User: A tryptophan sits in the last helix of my target, UPF0235 protein COO20_20815 from Thalassospira. How does my nanobody meet that region?

Target: MIAKPACEMLPDGGAVRLYLRLTPKASRNAVGGCHQDADGQCRLKATVTTVPENGKANEALVKLLAKTAKWPKSAIEIVSGQTDRNKVLTIAGDAMQIMAQINIWTGEN

Starting nanobody: QVQLQESGGGLVQPGGSLRLSCAASGFTFSNAYMYWVRQAPEKGLEWVSVISAEGGRTYYADSVKGRFTVSRDNAKNTLYLQMNSLKPEDAAQYYCAKADPGLGLLDATVRGQGTQVTVSS

Here is the predicted structure of the unmutated complex.
Amino acid sequence: MIAKPACEMLPDGGAVRLYLRLTPKASRNAVGGCHQDADGQCRLKATVTTVPENGKANEALVKLLAKTAKWPKSAIEIVSGQTDRNKVLTIAGDAMQIMAQINIWTGEN
Amino acid sequence: QVQLQESGGGLVQPGGSLRLSCAASGFTFSNAYMYWVRQAPEKGLEWVSVISAEGGRTYYADSVKGRFTVSRDNAKNTLYLQMNSLKPEDAAQYYCAKADPGLGLLDATVRGQGTQVTVSS
């Protein structure tokens, strides 16, 4: 069974689409690991300590990703799943660096 | 205790080649993503290349794509960087790094002492 990777380069080469699963109200802020959903899609796992209300968990997620990877916050956009654990993001920038970073976090070979 | 030792740097003319090596010990090398970063004088740290644990996936910064090749020999616990068509802007201290889950490429906690690459006419 071949899992679908957590990220893919967008056609213009200036951004990456990221599939992610967020767990709010966790004991710590962290990123890493793969959550495979029912259709075989790998989702990068992330946890935040914030509550999932009023967009607070989404703000914490963007801050966590930006700080950990040194991506500008303005480059990170949640494009699907604003109120859902399963999210789709776009990350604008150096697509090869972004994909390398995500694959390190998921541990995909 | 994780240890990384870079070697293979030196002085080379523009257009020349060097092959860097990174000897690793103190961890299961074949389970770890490895990467190269570099730092030129008065510049920040710049990622160069990343290679997956079994070597099946490689990633390169745009500035080196097509000129540098990362590889690894898991039987020898060694990471390599073949650098061809070297340019003055490639001059830097080169470090290998073990990837840490949950950290960024530029924040690796384990990094060797580096090896100097100098490119001059």
């Amino acid at each position: 069974m071949i899992a679908k990777p957590a990220c893919e380069m967008l056609p213009d080469g200036g951004a990456v689409r990221l599939y992610l699963r967020l767990t709010p109200k966790a004991s710590r802020n962290a990123v890493g690991g793969c959550h495979q959903d029912a259709d075989g899609q790998c989702r990068l796992k992330a946890t935040v300590t914030t509550v999932p209300e009023n967009g607070k968990a989404n703000e914490a997620l963007v801050k966590l990703l930006a700080k950990t990877a040194k991506w500008p916050k303005s480059a990170i956009e949640i494009v699907s799943g604003q109120t859902d654990r399963n999210k789709v993001l776009t990350i604008a920038g150096d697509a090869m660096q972004i994909m390398a970073q995500i694959n390190i976090w998921t541990g995909e070979n | 205790q994780v240890q990384l030792q870079e070697s293979g740097g030196g002085l080379v003319q523009p257009g020349g080649s060097l092959r860097l090596s990174c000897a690793a010990s103190g961890f299961t090398f074949s389970n770890a993503y490895m990467y190269w970063v570099r730092q030129a004088p008065e510049k920040g740290l710049e990622w160069v290349s990343v290679i997956s644990a079994e070597g099946g996936r490689t990633y390169y910064a745009d500035s080196v794509k097509g000129r540098f090749t990362v590889s690894r020999d898991n039987a020898k616990n060694t990471l390599y960087l073949q650098m061809n068509s070297l340019k003055p802007e490639d001059a830097a201290q080169y470090y290998c790094a073990k990837a840490d889950p949950g950290l960024g490429l530029l924040d690796a906690t384990v990094r060797g002492q580096g090896t100097q690459v100098t490119v001059s006419s």

Reply: All three CDR loops and the framework's Trp47 gather around the helix bearing that residue, target Trp105. The structures and binding effects here are computed, not measured. Numbering is sequential along each chain rather than by an antibody scheme, and each trial mutates the parent, meaning the best design so far.

User: Is G55R a stronger binder than the start?

Reply: Gly55 in CDR2 has no stable target contact. The variant is predicted to be stronger and becomes the parent. Arg55 rests against target Asn109, which gains a hydrogen bond to the binder's Ala53 backbone but loses packing with binder Ser52 and Arg57. The long side chain may help hold the target's tail.

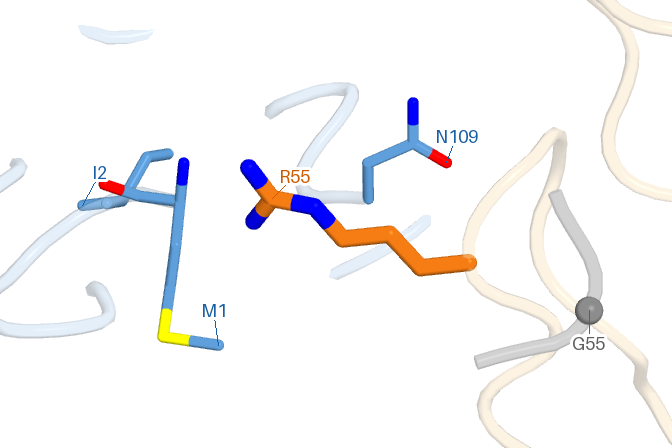
G55R near target Met1, Ile2 and Asn109, with the old residue gray, the new orange and the target's blue. Dashes in these pictures mark polar contacts in a single prediction; the description keeps to bonds found in a majority of the models.

User: Is P101Q worth synthesizing for tighter binding?

Reply: The backbone of Pro101 in CDR3 hydrogen-bonds to target Trp105. Glutamine is predicted to bind far worse, so no. It yields no reliable pose from which to read new contacts.

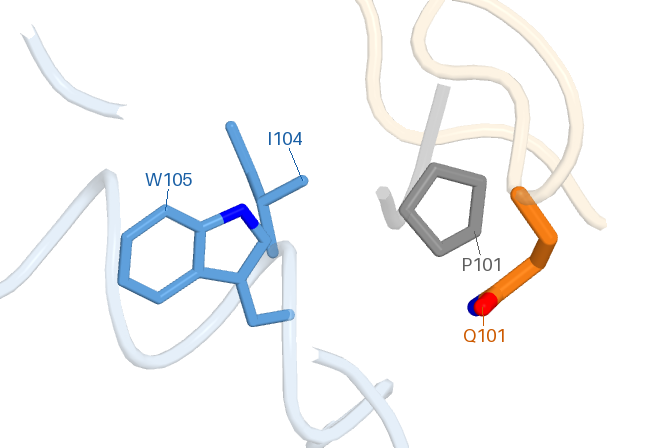
P101Q overlaid on the parent's pose, beside target Ile104 and Trp105.

User: Does P101Y improve binding, or is it a liability?

Reply: It replaces the same proline and is a severe predicted liability. The aromatic variant has no dependable placement either.

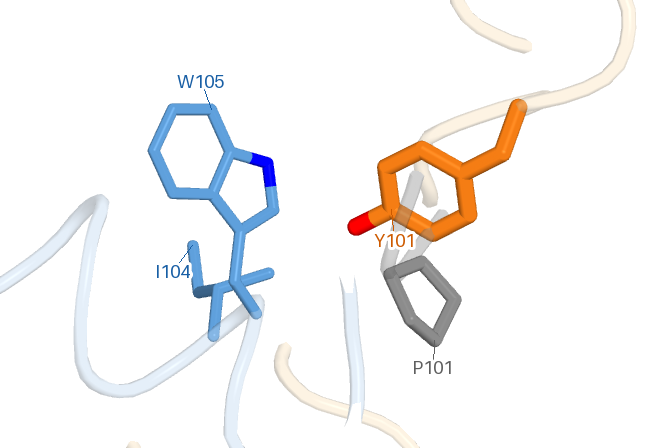
P101Y overlaid on the parent's pose, beside target Ile104 and Trp105.

User: Is P101N stronger than the parent?

Reply: No, it is modelled as far weaker, again with an uncertain pose. Asparagine is fairly small, so bulk alone seems an unlikely explanation.

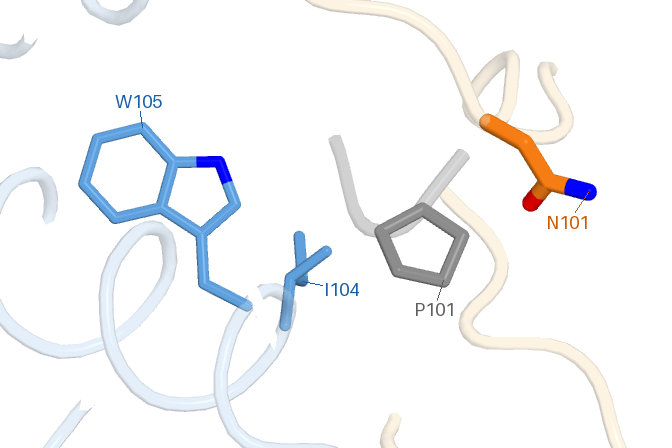
P101N overlaid on the parent's pose, beside target Ile104 and Trp105.

User: Would P101F be worth making?

Reply: No, it is expected to bind far worse, and its contacts are unresolved. Amides and aromatics fail alike, suggesting that proline's constrained backbone shapes CDR3 for the bond to target Trp105. Pro101 stays.

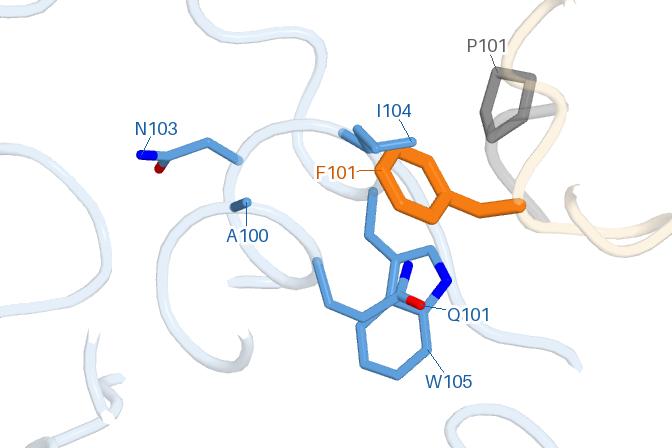
P101F overlaid near target Ala100, Gln101, Asn103, Ile104 and Trp105.

User: Does T109G help or hurt?

Reply: Thr109 in CDR3 makes no lasting target contact. The mutation improves predicted binding and joins G55R in the parent. Glycine makes no lasting contact either, but binder Leu105 now packs against target Gln101, while binder Tyr33 loses its packing with target Glu108. The benefit may be indirect, with a more flexible backbone letting the loop settle.

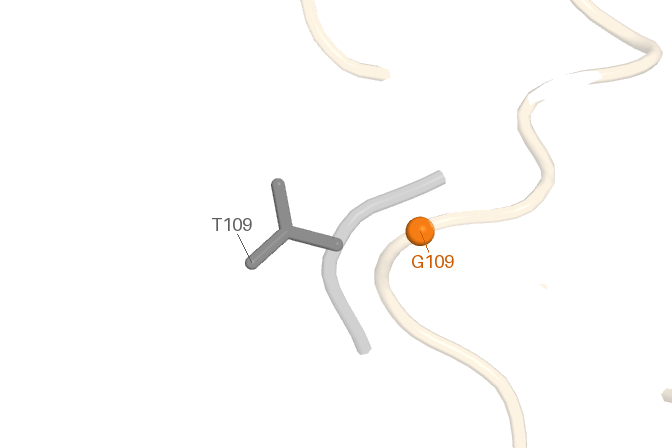
T109G, with no target residue close enough to draw.

User: Does E54Y bind more strongly than this parent?

Reply: Glu54 in CDR2 hydrogen-bonds through its backbone to target Asn109. The variant is predicted to be weaker and is dropped. Tyr54 finds no steady contact, so the ring may shift the loop away from the target's tail.

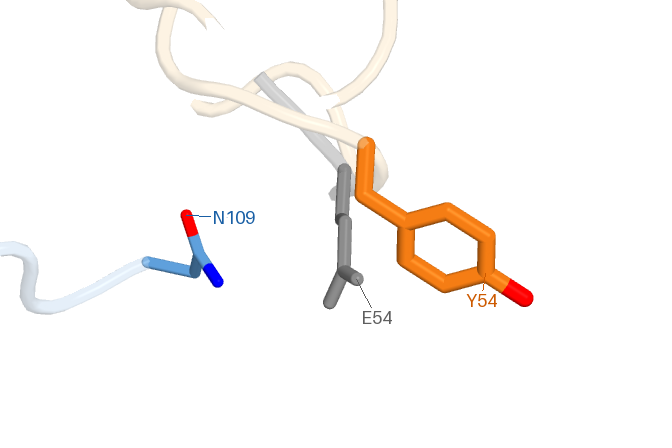
E54Y beside target Asn109.

User: Is D107M worth synthesizing?

Reply: Asp107 in CDR3 forms a salt bridge with target Lys70. Predicted binding is far worse with methionine, so no. The variant cannot be placed confidently, but an uncharged side chain cannot keep that bridge, which may contribute.

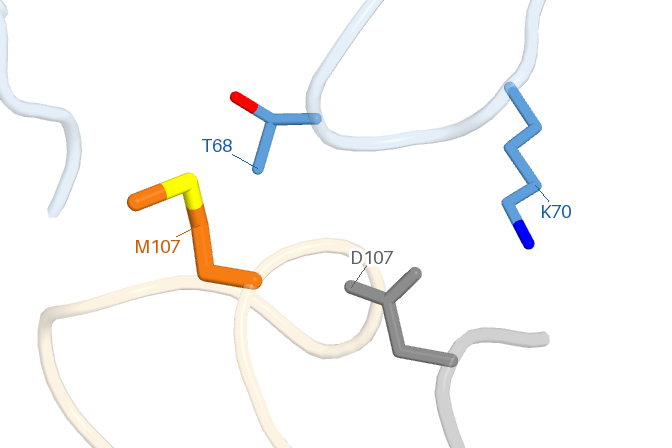
D107M overlaid on the parent's pose, near target Thr68 and Lys70.

User: Is A99F an improvement or a liability?

Reply: Ala99 in CDR3 sits against target Ile104. Phenylalanine is a major predicted liability, and no trustworthy pose emerges. A space that suits a methyl group probably cannot hold a ring.

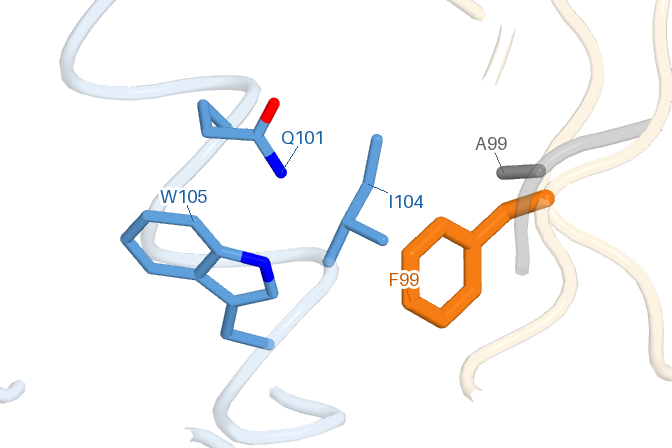
A99F overlaid near target Gln101, Ile104 and Trp105.

User: Is Y33L a stronger binder?

Reply: Tyr33 in CDR1 lies against target Asn103 and Ile104 and hydrogen-bonds to the backbone of target Glu108. The variant is computed to be far weaker, with no settled pose. Leucine remains hydrophobic but lacks the flat ring and hydroxyl that those contacts probably need.

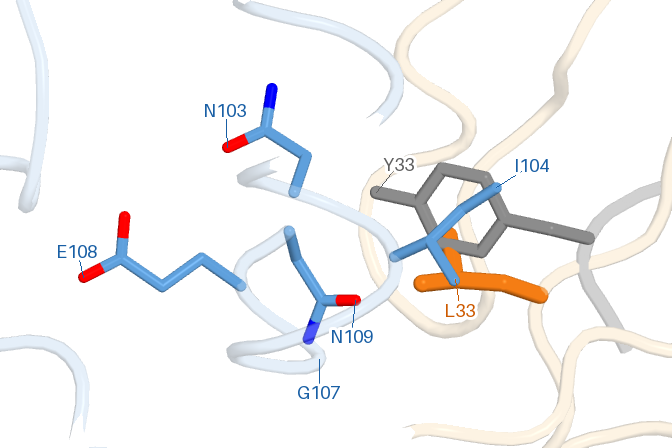
Y33L among target Asn103, Ile104, Gly107, Glu108 and Asn109.

User: Would Y33H be worth making?

Reply: No, it too is predicted to bind far worse, and its placement is uncertain. Histidine offers a ring and hydrogen bonding, but perhaps too little reach.

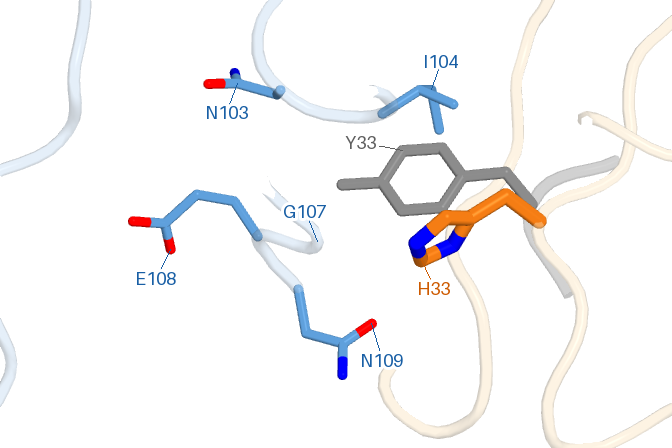
Y33H among target Asn103, Ile104, Gly107, Glu108 and Asn109.

User: Does Y33D help or hurt?

Reply: It hurts predicted binding badly, leaving no reliable pose. Aspartate's charge may be unwelcome near target Glu108, but the simplest inference for all three replacements is that none can both cover the helix and reach the backbone beyond. Tyr33 stays.

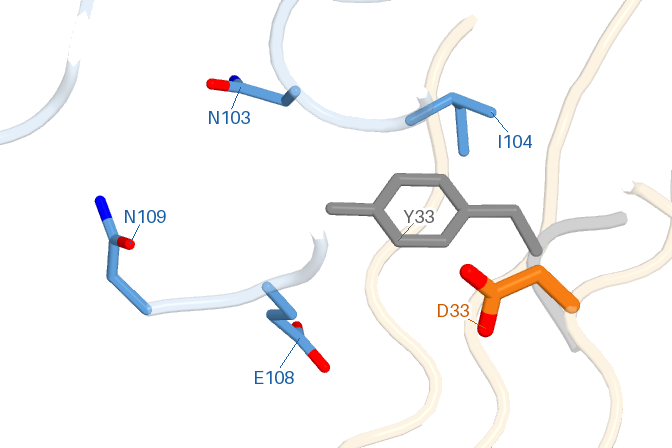
Y33D among target Asn103, Ile104, Glu108 and Asn109.

User: Is G102Y stronger than the parent?

Reply: Gly102 in CDR3 only grazes target Val31, Thr68 and Trp105. The variant is predicted to be far stronger, and the mutation is carried forward with G55R and T109G. Tyr102 lies on target Gly32, and binder Tyr33 regains its packing with target Glu108. A glycine in a strand leaves the backbone exposed, which likely gives the ring a flat surface to cover.

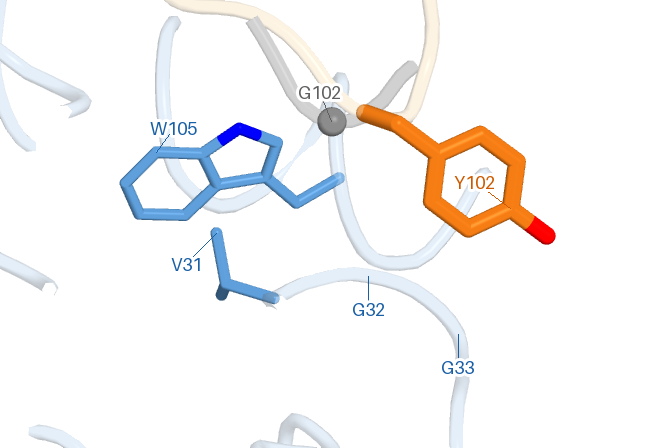
G102Y beside target Val31, Gly32, Gly33 and Trp105.

User: Is L103H worth synthesizing?

Reply: The backbone of Leu103 in CDR3 hydrogen-bonds to target Gln101 and Trp105. Histidine is expected to bind far worse, so no. His103 keeps the bond to Gln101 but loses the one to Trp105. A more polar, differently shaped side chain may seat poorly and pull the backbone out of line.

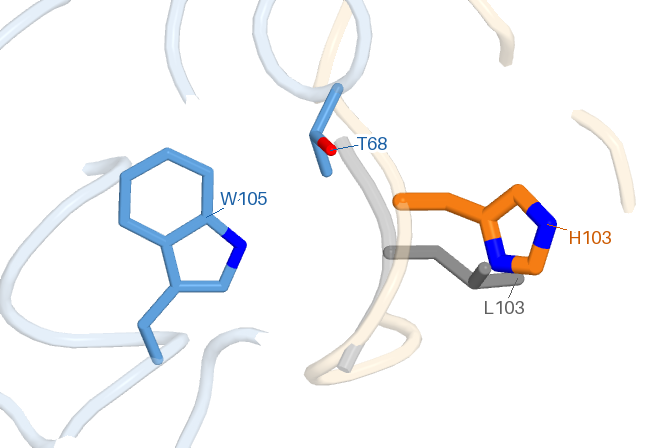
L103H near target Thr68 and Trp105.

User: Does V50Y improve binding, or is it a liability?

Reply: Val50 in CDR2 touches target Ala100. Tyrosine is a predicted liability and is not kept. It reaches both Ala100 and Ile104 on the target, while binder Tyr33 trades packing with target Asn103 for contacts with target Gly107 and Asn109. Binder Trp47 also loses a hydrogen bond to target Asp94. The larger ring seems to gain contact by displacing its neighbours.

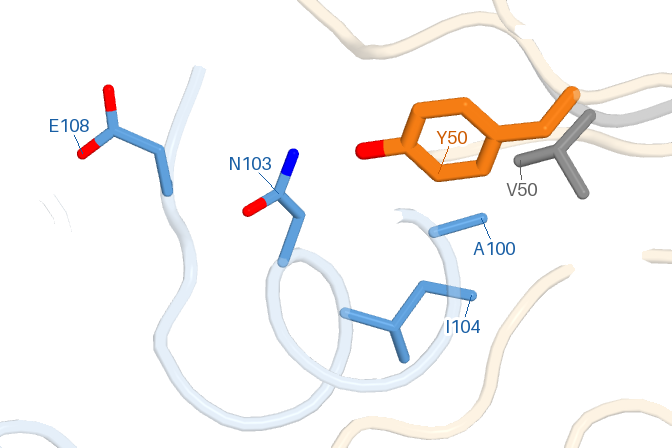
V50Y near target Ala100, Asn103, Ile104 and Glu108.

User: Is D107N a stronger binder?

Reply: In this parent, Asp107 only brushes target Thr68 and Lys70. The variant is nevertheless predicted to be far weaker, with no dependable pose. Asparagine and methionine both remove the negative charge, so charge may matter, though such faint contacts do not explain so large a loss.

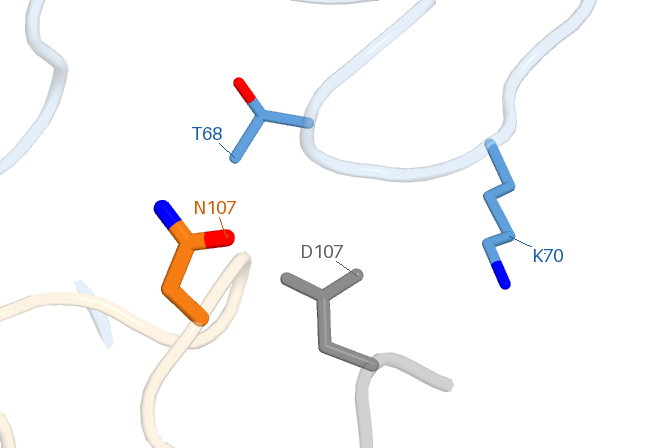
D107N overlaid on the parent's pose, near target Thr68 and Lys70.

User: Which design comes out best overall?

Reply: G55R/G102Y/T109G, which is predicted to bind far better than the start and has a confidently modelled interface.

Its sequence: QVQLQESGGGLVQPGGSLRLSCAASGFTFSNAYMYWVRQAPEKGLEWVSVISAERGRTYYADSVKGRFTVSRDNAKNTLYLQMNSLKPEDAAQYYCAKADPYLGLLDAGVRGQGTQVTVSS

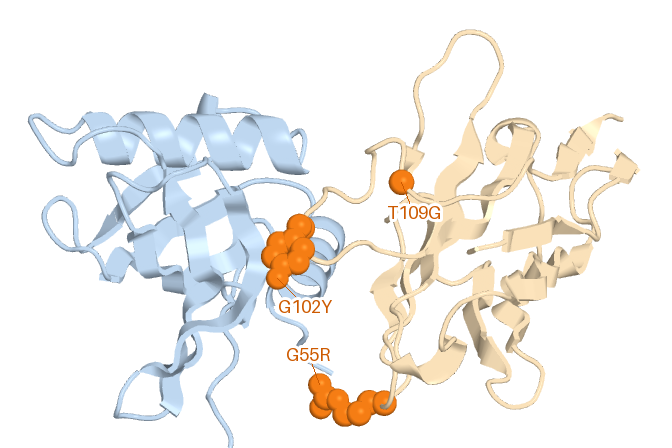
The whole G55R/G102Y/T109G complex, with the target pale blue, the binder pale orange and the mutated side chains as orange spheres.

User: What does this target want from a binder?

Reply: The predictions favor a close fit along its last helix. Binder Trp47 and Tyr59 lay aromatic rings around target Met96, while the small Val50 and Ala99 meet target Ala100 and Ile104. Binder position 33 favors tyrosine, whose ring and hydroxyl can span helix and tail.

In CDR3, the backbones of Leu103 and Leu105 bond to target Gln101, and Leu103 also to target Trp105. The predictions favor Pro101 and Gly109 in that loop, probably for its shape, along with an acidic Asp107 near target Lys70 and a tyrosine at 102 over target Gly32. In CDR2, they favor Glu54 and Arg55 beside target Asn109.

On the binder, they argue against bulky rings at 50, 54 and 99, histidine at 103, neutralizing Asp107, and replacing Tyr33 or Pro101.